User: The target is a bacterial protein with a HicB-like antitoxin domain, and the binder is a 79-residue minibinder.

Target sequence: MRDYSYTVIFEPLEEGGYQVIVPAIPEIITYGRTLGEAKEMATDAIKCHLEGLVKDGESIPKDITAEPVTEKLQVSLEKV

Starting design: NDEEREREIERKLEEAKEILKKLLEELVNDEKIDEKAKRMFRRVYNVSERFISKLKSVKDKYILAVLAIKLLIKLAASQ

Computed backbone of the complex, before any changes:
């Protein structure tokens, strides 16, 4: 049994819930209504995808080496 | 009324699933697309269909079906 680790991004959707994004595996798409459900769906979707790659004789992708950074920037509009 | 809303969402879900299926068929039958890309499209479709069925609400199934369509289009455009 091998353990694999992947960076996962949970994007909240306007209609509610979270879209799951796995940067190292752009083919994965899943969703959960709560963050907890989205985490479970992500774990299962990654496992399902990797099993498919192994069955097809394809290599297992490595995770990304640099993580995206998010920041809030304050921008002021001055005089007209 | 809840019954009409439920029927509308169910209709939208079935439409989205049909679009997803037809999109896959077009991609896997396109002679310009190589076999590795076709395997990728099939995996996206199969995984999406599995996880659509795992979701409990029709609304959530529909959300995922639409996301899967968008992803398949994006991946196809990068070929």
């Amino acid at each position: 049994m091998r353990d694999y680790s992947y960076t996962v991004i949970f994007e909240p959707l306007e209609e509610g819930g979270y879209q799951v994004i796995v940067p190292a595996i752009p083919e994965i798409i899943t969703y959960g209504r709560t963050l907890g459900e989205a985490k479970e769906m992500a774990t299962d979707a990654i496992k399902c995808h990797l099993e498919g790659l192994v069955k097809d004789g394809e290599s297992i992708p490595k995770d990304i080496t640099a993580e995206p950074v998010t920041e809030k920037l304050q921008v002021s509009l001055e005089k007209v | 009324n809840d019954e009409e809303r439920e029927r509308e969402i169910e209709r939208k879900l079935e439409e989205a699933k049909e679009i997803l299926k037809k999109l896959l068929e077009e991609l896997v039958n396109d002679e310009k697309i190589d076999e590795k890309a076709k395997r990728m499209f099939r995996r996206v479709y199969n995984v999406s269909e599995r996880f659509i069925s795992k979701l409990k609400s029709v609304k959530d199934k529909y959300i995922l079906a639409v996301l899967a369509i968008k992803l398949l289009i994006k991946l196809a455009a990068s070929q």

What is the site like?

Reply: The target offers nonpolar surface at I29, Y31, M41, A45 and C48, amid acidic residues including E15, E27, D44, D56 and E58. The binder covers it with helices 2 and 3 and their connecting loop. All structures here are computer models, and the effects on binding are predicted from them rather than measured.

User: The first round is N1S, in a binder loop with no lasting target contact. Does it weaken or strengthen binding?

Reply: Neither; predicted binding is about steady, so the starting design stays. Serine doesn't engage the target either, which probably explains the indifference.

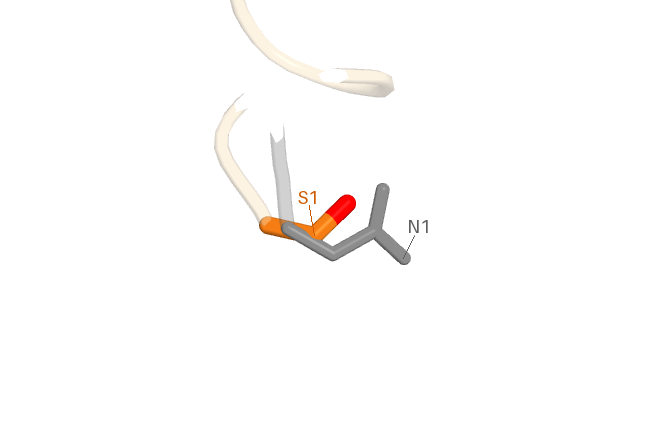
N1S is shown with the old side chain gray and the new one orange; target residues, otherwise blue, are too distant to appear. In every panel, a dashed line is a polar contact in that particular model; only those that persist from model to model count as bonds in the text.

User: A68 on binder helix 3 grazes the target's I29. So if I introduce A68S, does binding go down?

Reply: No, it is predicted to go up, making this the best design so far. Serine adds a hydroxyl but still only grazes I29, so the contacts don't explain the gain.

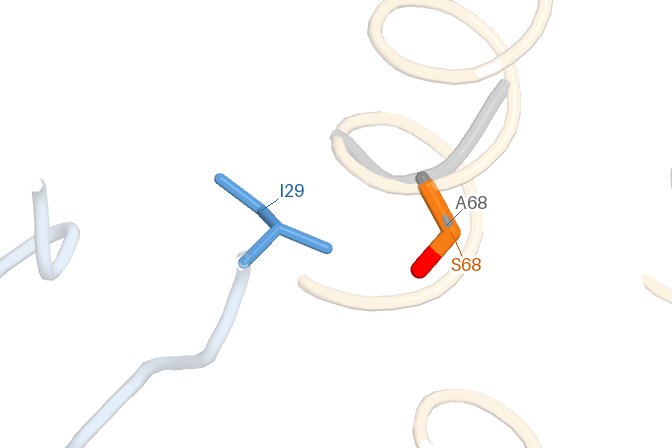
A68S is shown beside the target's I29.

User: On binder helix 3, K59 hydrogen-bonds to the target's E15 backbone near positively charged R33, while L71 rests against the target's E27 and I29. Which direction does affinity move with K59Y plus L71I?

Reply: Sharply downward in the prediction, so both are dropped. Y59 merely brushes E15 and R33, I71 keeps only I29, and the binder's L67 loses I29. The missing hydrogen bond or the thinner packing could be responsible.

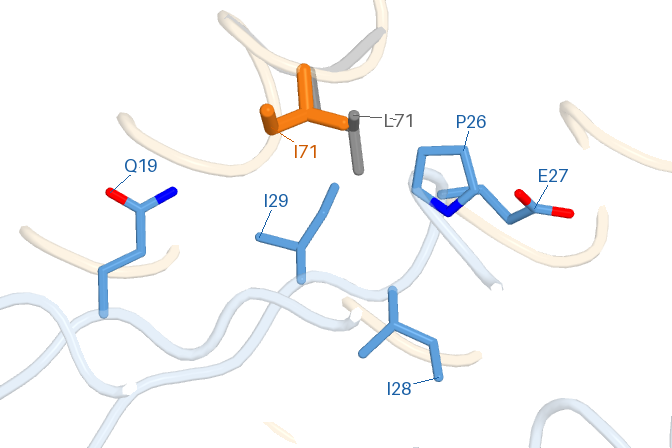
L71I is shown with the target's Q19, P26, E27, I28 and I29.

User: The binder's R43, on helix 2, touches the target's G52 and forms salt bridges with D56 and E58. Its I63, on helix 3, lies against the target's E15 and Y31. Does R43K with I63W weaken or strengthen binding?

Reply: It greatly weakens predicted binding, and the pair is discarded. No reliable bound arrangement emerges. Lysine may bridge the acids less well, or tryptophan may be too bulky; this round can't separate them.

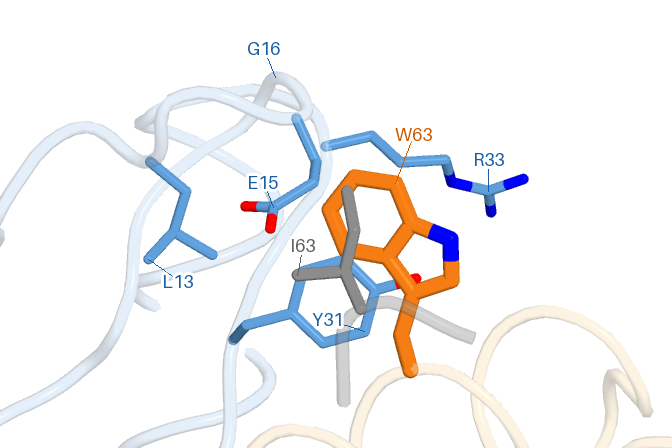
I63W is shown among target residues including E15, Y31 and R33.

User: V44 on binder helix 2 touches the target's E27. If I combine V44Y with I63D, replacing that same isoleucine against E15 and Y31, does binding go down?

Reply: Yes, it is expected to drop steeply, so neither stays. Again the binder can't be placed with confidence. Aspartate may sacrifice nonpolar packing and repel E15, though the tyrosine could contribute too.

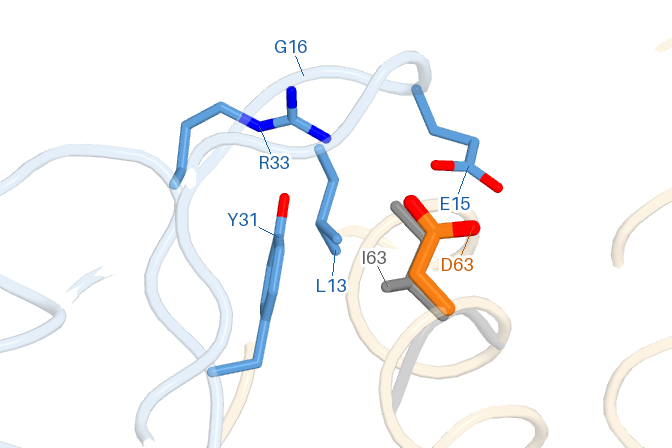
I63D is overlaid on the earlier design's pose, near the target's E15, Y31 and R33.

User: The binder's D34, in a loop, and N46, on helix 2, make no consistent target contact. Which way does affinity move with D34S and N46K?

Reply: Upward, by prediction, and both join A68S in the best design so far. Neither new residue holds on to the target, so the contacts offer no explanation. A more positive binder might suit this acidic site.

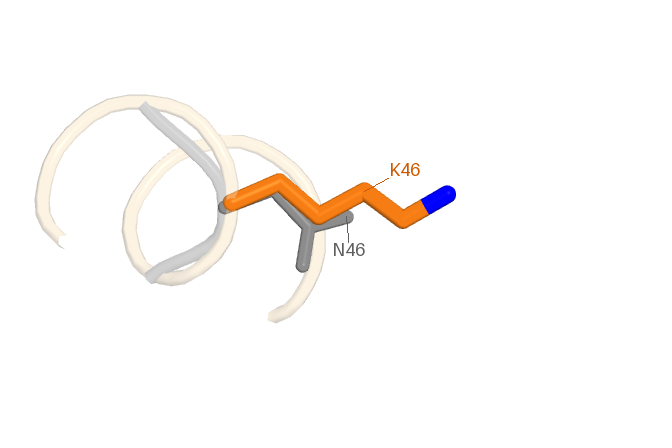
N46K is shown with no target residue near enough to draw.

User: On binder helix 2, R39 pairs with the target's E58, while R50 pairs with the target's D44 and leans on C48. Do R39E and R50V weaken or strengthen binding?

Reply: They weaken computed binding severely and are left behind. E39 sits near the target's like-charged D56, V50 loses touch with the target, and the binder's R43 comes off G52. Repulsion and lost contacts probably add up.

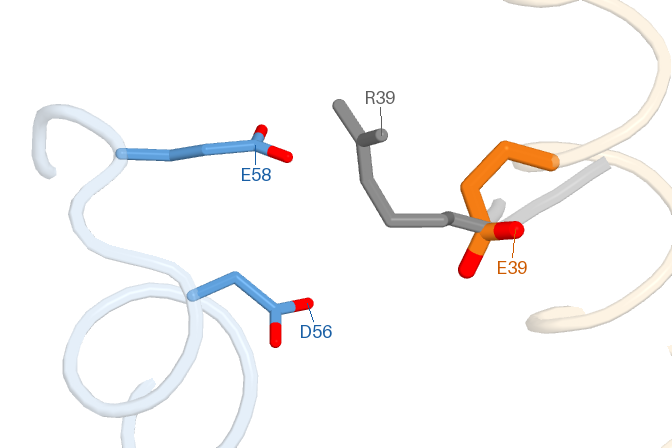
R39E is shown with the target's D56 and E58.

User: The binder's V44 touches the target's E27, and its loop residue L55 sits against the target's Y31 and M41. If I introduce V44Y and L55F, does binding go down?

Reply: Yes, predicted binding falls a long way, so neither is kept. Y44 reaches the target's E27 and I29, and F55 retains Y31 and M41, but the binder's L64 loses Y31. One or both rings may disturb the neighboring fit.

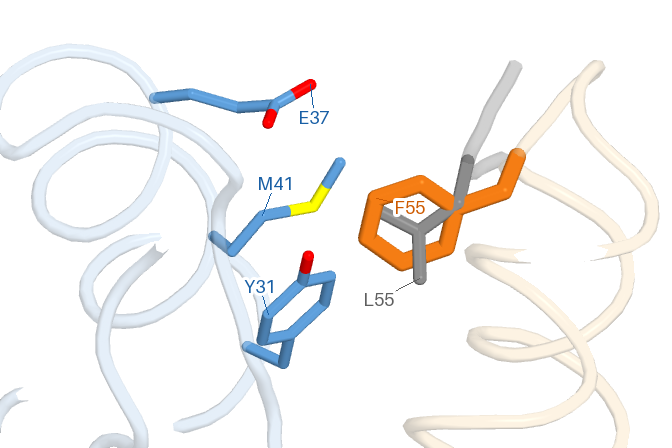
L55F is shown with the target's Y31, E37 and M41.

User: The binder's S68 lightly touches the target's I29. Where does affinity go with the reversal S68A?

Reply: Downward in the model, so serine stays. Alanine touches I29 just as lightly. This agrees with the earlier round, though the reason remains unclear.

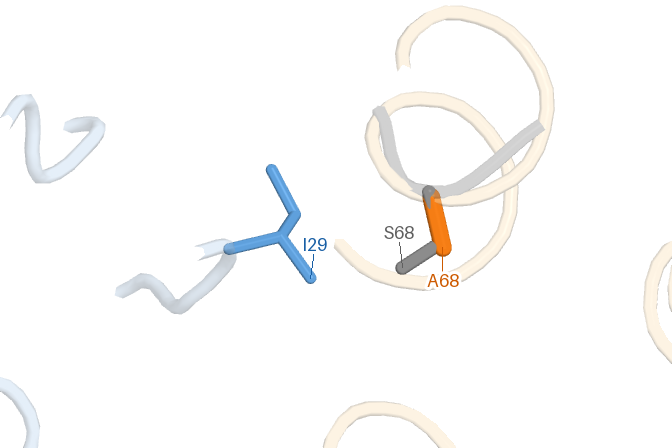
S68A is shown next to the target's I29.

User: Does I63W alone, replacing the binder's isoleucine against the target's E15 and Y31, weaken or strengthen binding?

Reply: It weakens predicted binding drastically, and I63 remains. There is no dependable pose even with the binder's R43 intact, so tryptophan is enough to do the damage, probably through its bulk.

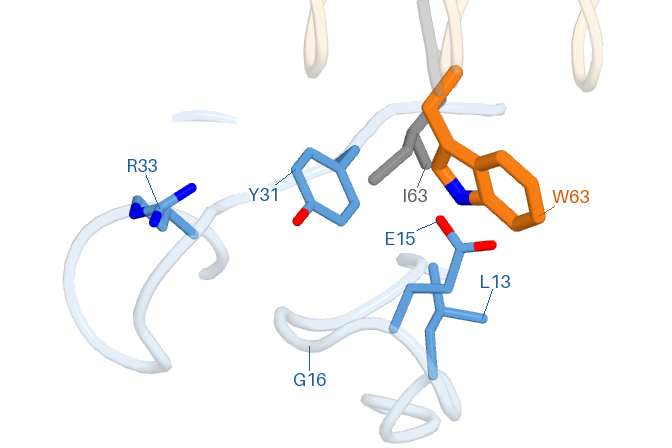
I63W is shown with the target's L13, E15, G16, Y31 and R33.

User: And if I put a smaller ring at that same E15 and Y31 contact with I63H, does binding go down?

Reply: Yes, a large drop is predicted, so isoleucine stays again. Histidine touches and hydrogen-bonds to E15 but abandons Y31. The binder's L55, D60 and L64 also lose packing against the target's M41, R33 and Y31, respectively. A hydrogen bond apparently can't replace isoleucine's nonpolar fit here.

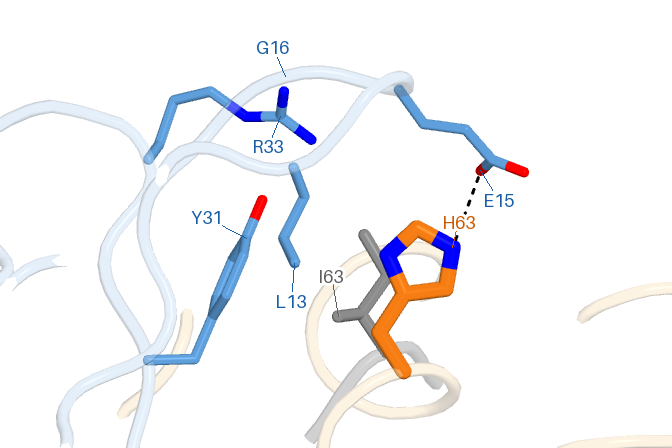
I63H is shown near target residues including E15 and Y31.

User: K54 on binder helix 2 lies along the target's M41 and forms a salt bridge with D44. Which direction does affinity move with K54H?

Reply: Far downward, as computed, so lysine is retained. Histidine keeps M41 but loses the salt bridge, plausibly because it is shorter and mostly uncharged.

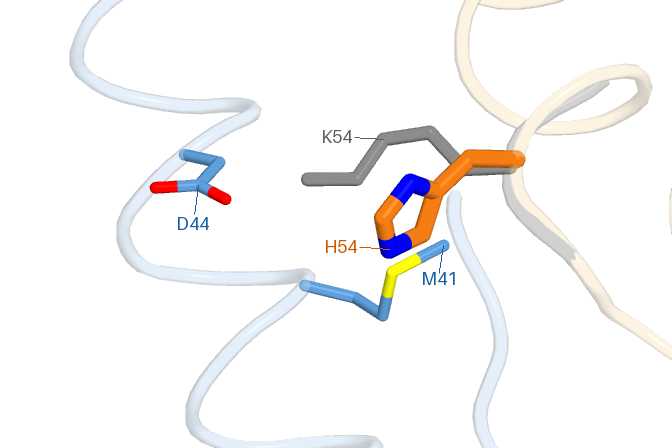
K54H is shown with the target's M41 and D44.

User: F51 on binder helix 2 presses against the target's M41, D44 and A45. Does F51H weaken or strengthen binding?

Reply: It greatly strengthens predicted binding and enters the best design so far. Histidine keeps those contacts, also meets the target's T30, and hydrogen-bonds to T30 and D44. The binder's K36 and V47 gain the target's E58 and A45, respectively, while its L64 loses I29. Histidine likely satisfies polar groups that phenylalanine cannot.

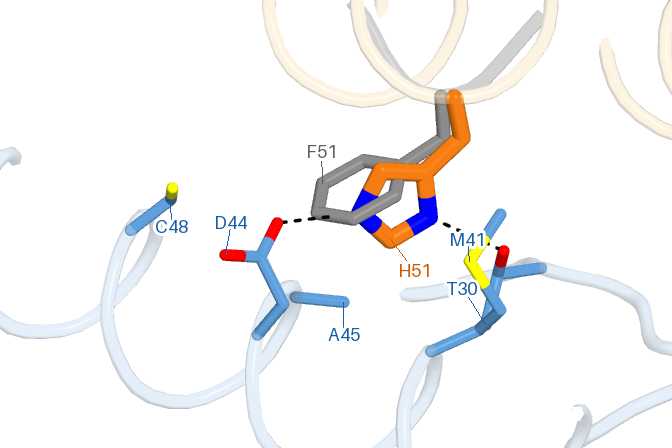
F51H is shown with the target's T30, M41, D44, A45 and C48.

User: D60 on binder helix 3 nestles against the target's Y31 and R33, hydrogen-bonding to the first and forming a salt bridge with the second, though the target's acidic E37 is close. If I introduce D60V, does binding go down?

Reply: Yes, modelled binding drops heavily, so aspartate stays. Valine touches Y31 and R33 but makes neither polar interaction. The binder's L55 and L64 lose Y31, and its K59 loses the bond to E15. Aspartate's partners seem to outweigh any repulsion from E37.

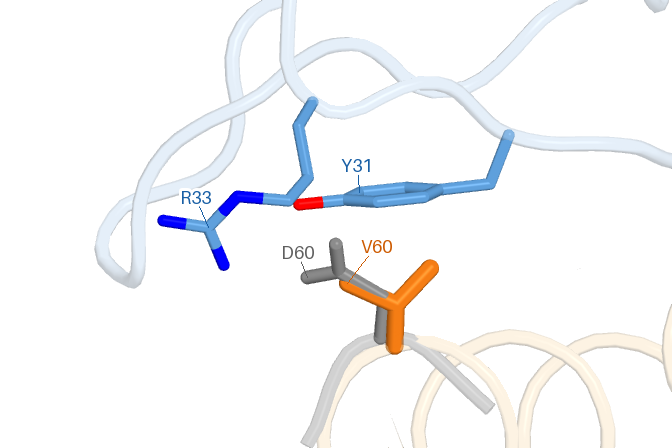
D60V is shown with the target's Y31 and R33.

User: The binder's R39 touches the target's D56 and pairs with E58, while its D60 holds Y31 and R33. Which way does affinity move with R39K plus D60Y?

Reply: Downward in the prediction, and neither carries forward. K39 keeps only D56, and Y60 lies against Y31 and R33 without the hydrogen bond or salt bridge. Lost charge pairing at either position could account for it.

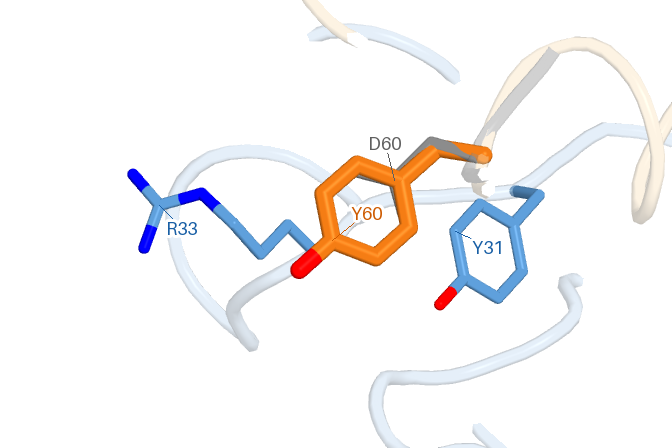
D60Y is shown beside the target's Y31 and R33.

User: The binder's H51 hydrogen-bonds to the target's T30 and D44 and also contacts M41 and A45. Does H51N weaken or strengthen binding?

Reply: Neither; expected binding is roughly level, so histidine stays. Asparagine preserves both hydrogen bonds while packing only against M41. Some contacts shift elsewhere, but this suggests that the bonds matter more than the ring.

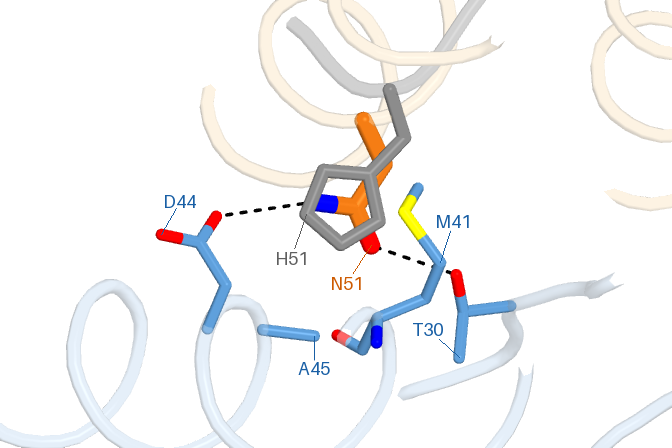
H51N is shown with the target's T30, M41, D44 and A45.

User: The binder's V44 touches the target's E27, and its R50 pairs with D44 and rests on C48. If I introduce V44F and R50M, does binding go down?

Reply: No, it is predicted to hold about steady, leaving the best design so far unchanged. F44 meets the target's I29 instead of E27, and M50 keeps C48 without the salt bridge. That bridge may be dispensable, or the mutations may offset each other.

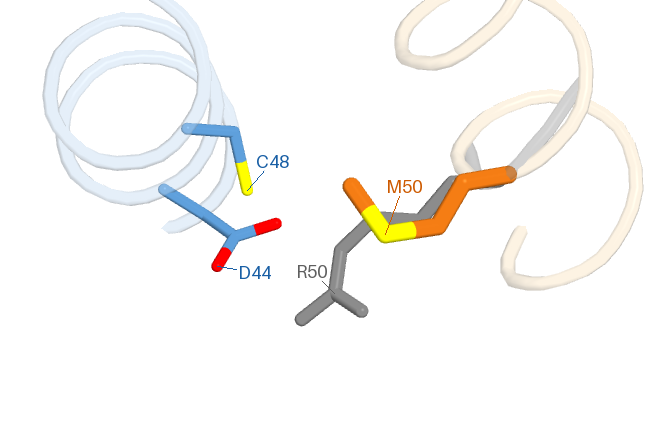
R50M is shown with the target's D44 and C48.

User: Which design is best overall?

Reply: The one carrying D34S, N46K, F51H and A68S. It is predicted to bind far better than the start, with a confidently modelled interface.

Final design: NDEEREREIERKLEEAKEILKKLLEELVNDEKISEKAKRMFRRVYKVSERHISKLKSVKDKYILAVLSIKLLIKLAASQ

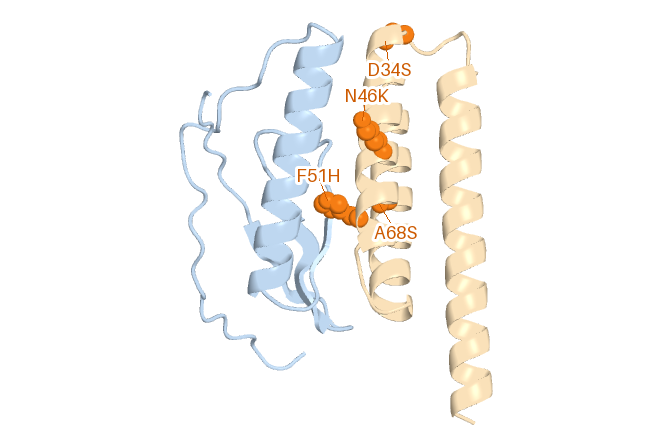
The final complex is shown with the target pale blue, the binder pale orange and side chains that differ from the start as orange spheres.

User: What does this target want from a binder?

Reply: Along binder helix 2, the predictions favor histidine or asparagine at 51, hydrogen-bonding to the target's T30 and D44. They favor lysine over histidine at 54, although its salt bridge is absent from the final model. Arginines at 39 and 43 complement the target's D56 and E58, but neither is tested alone. A long side chain at 50 reaches the target's C48.

On helix 3, they favor aspartate at 60 for the target's Y31 and R33, and compact, nonpolar isoleucine at 63. The binder's L55 and L64 complete the packing around Y31, while its K59 holds the target's E15 backbone and its L71 covers E27 and I29. Serine at 68 and the D34S and N46K pair help for reasons the contacts don't reveal.

The predictions argue against tryptophan or histidine at 63 and against removing the acid at 60. With less certainty, since these come from paired mutations, they also discourage acids at 39 or 63 and added bulk at 55.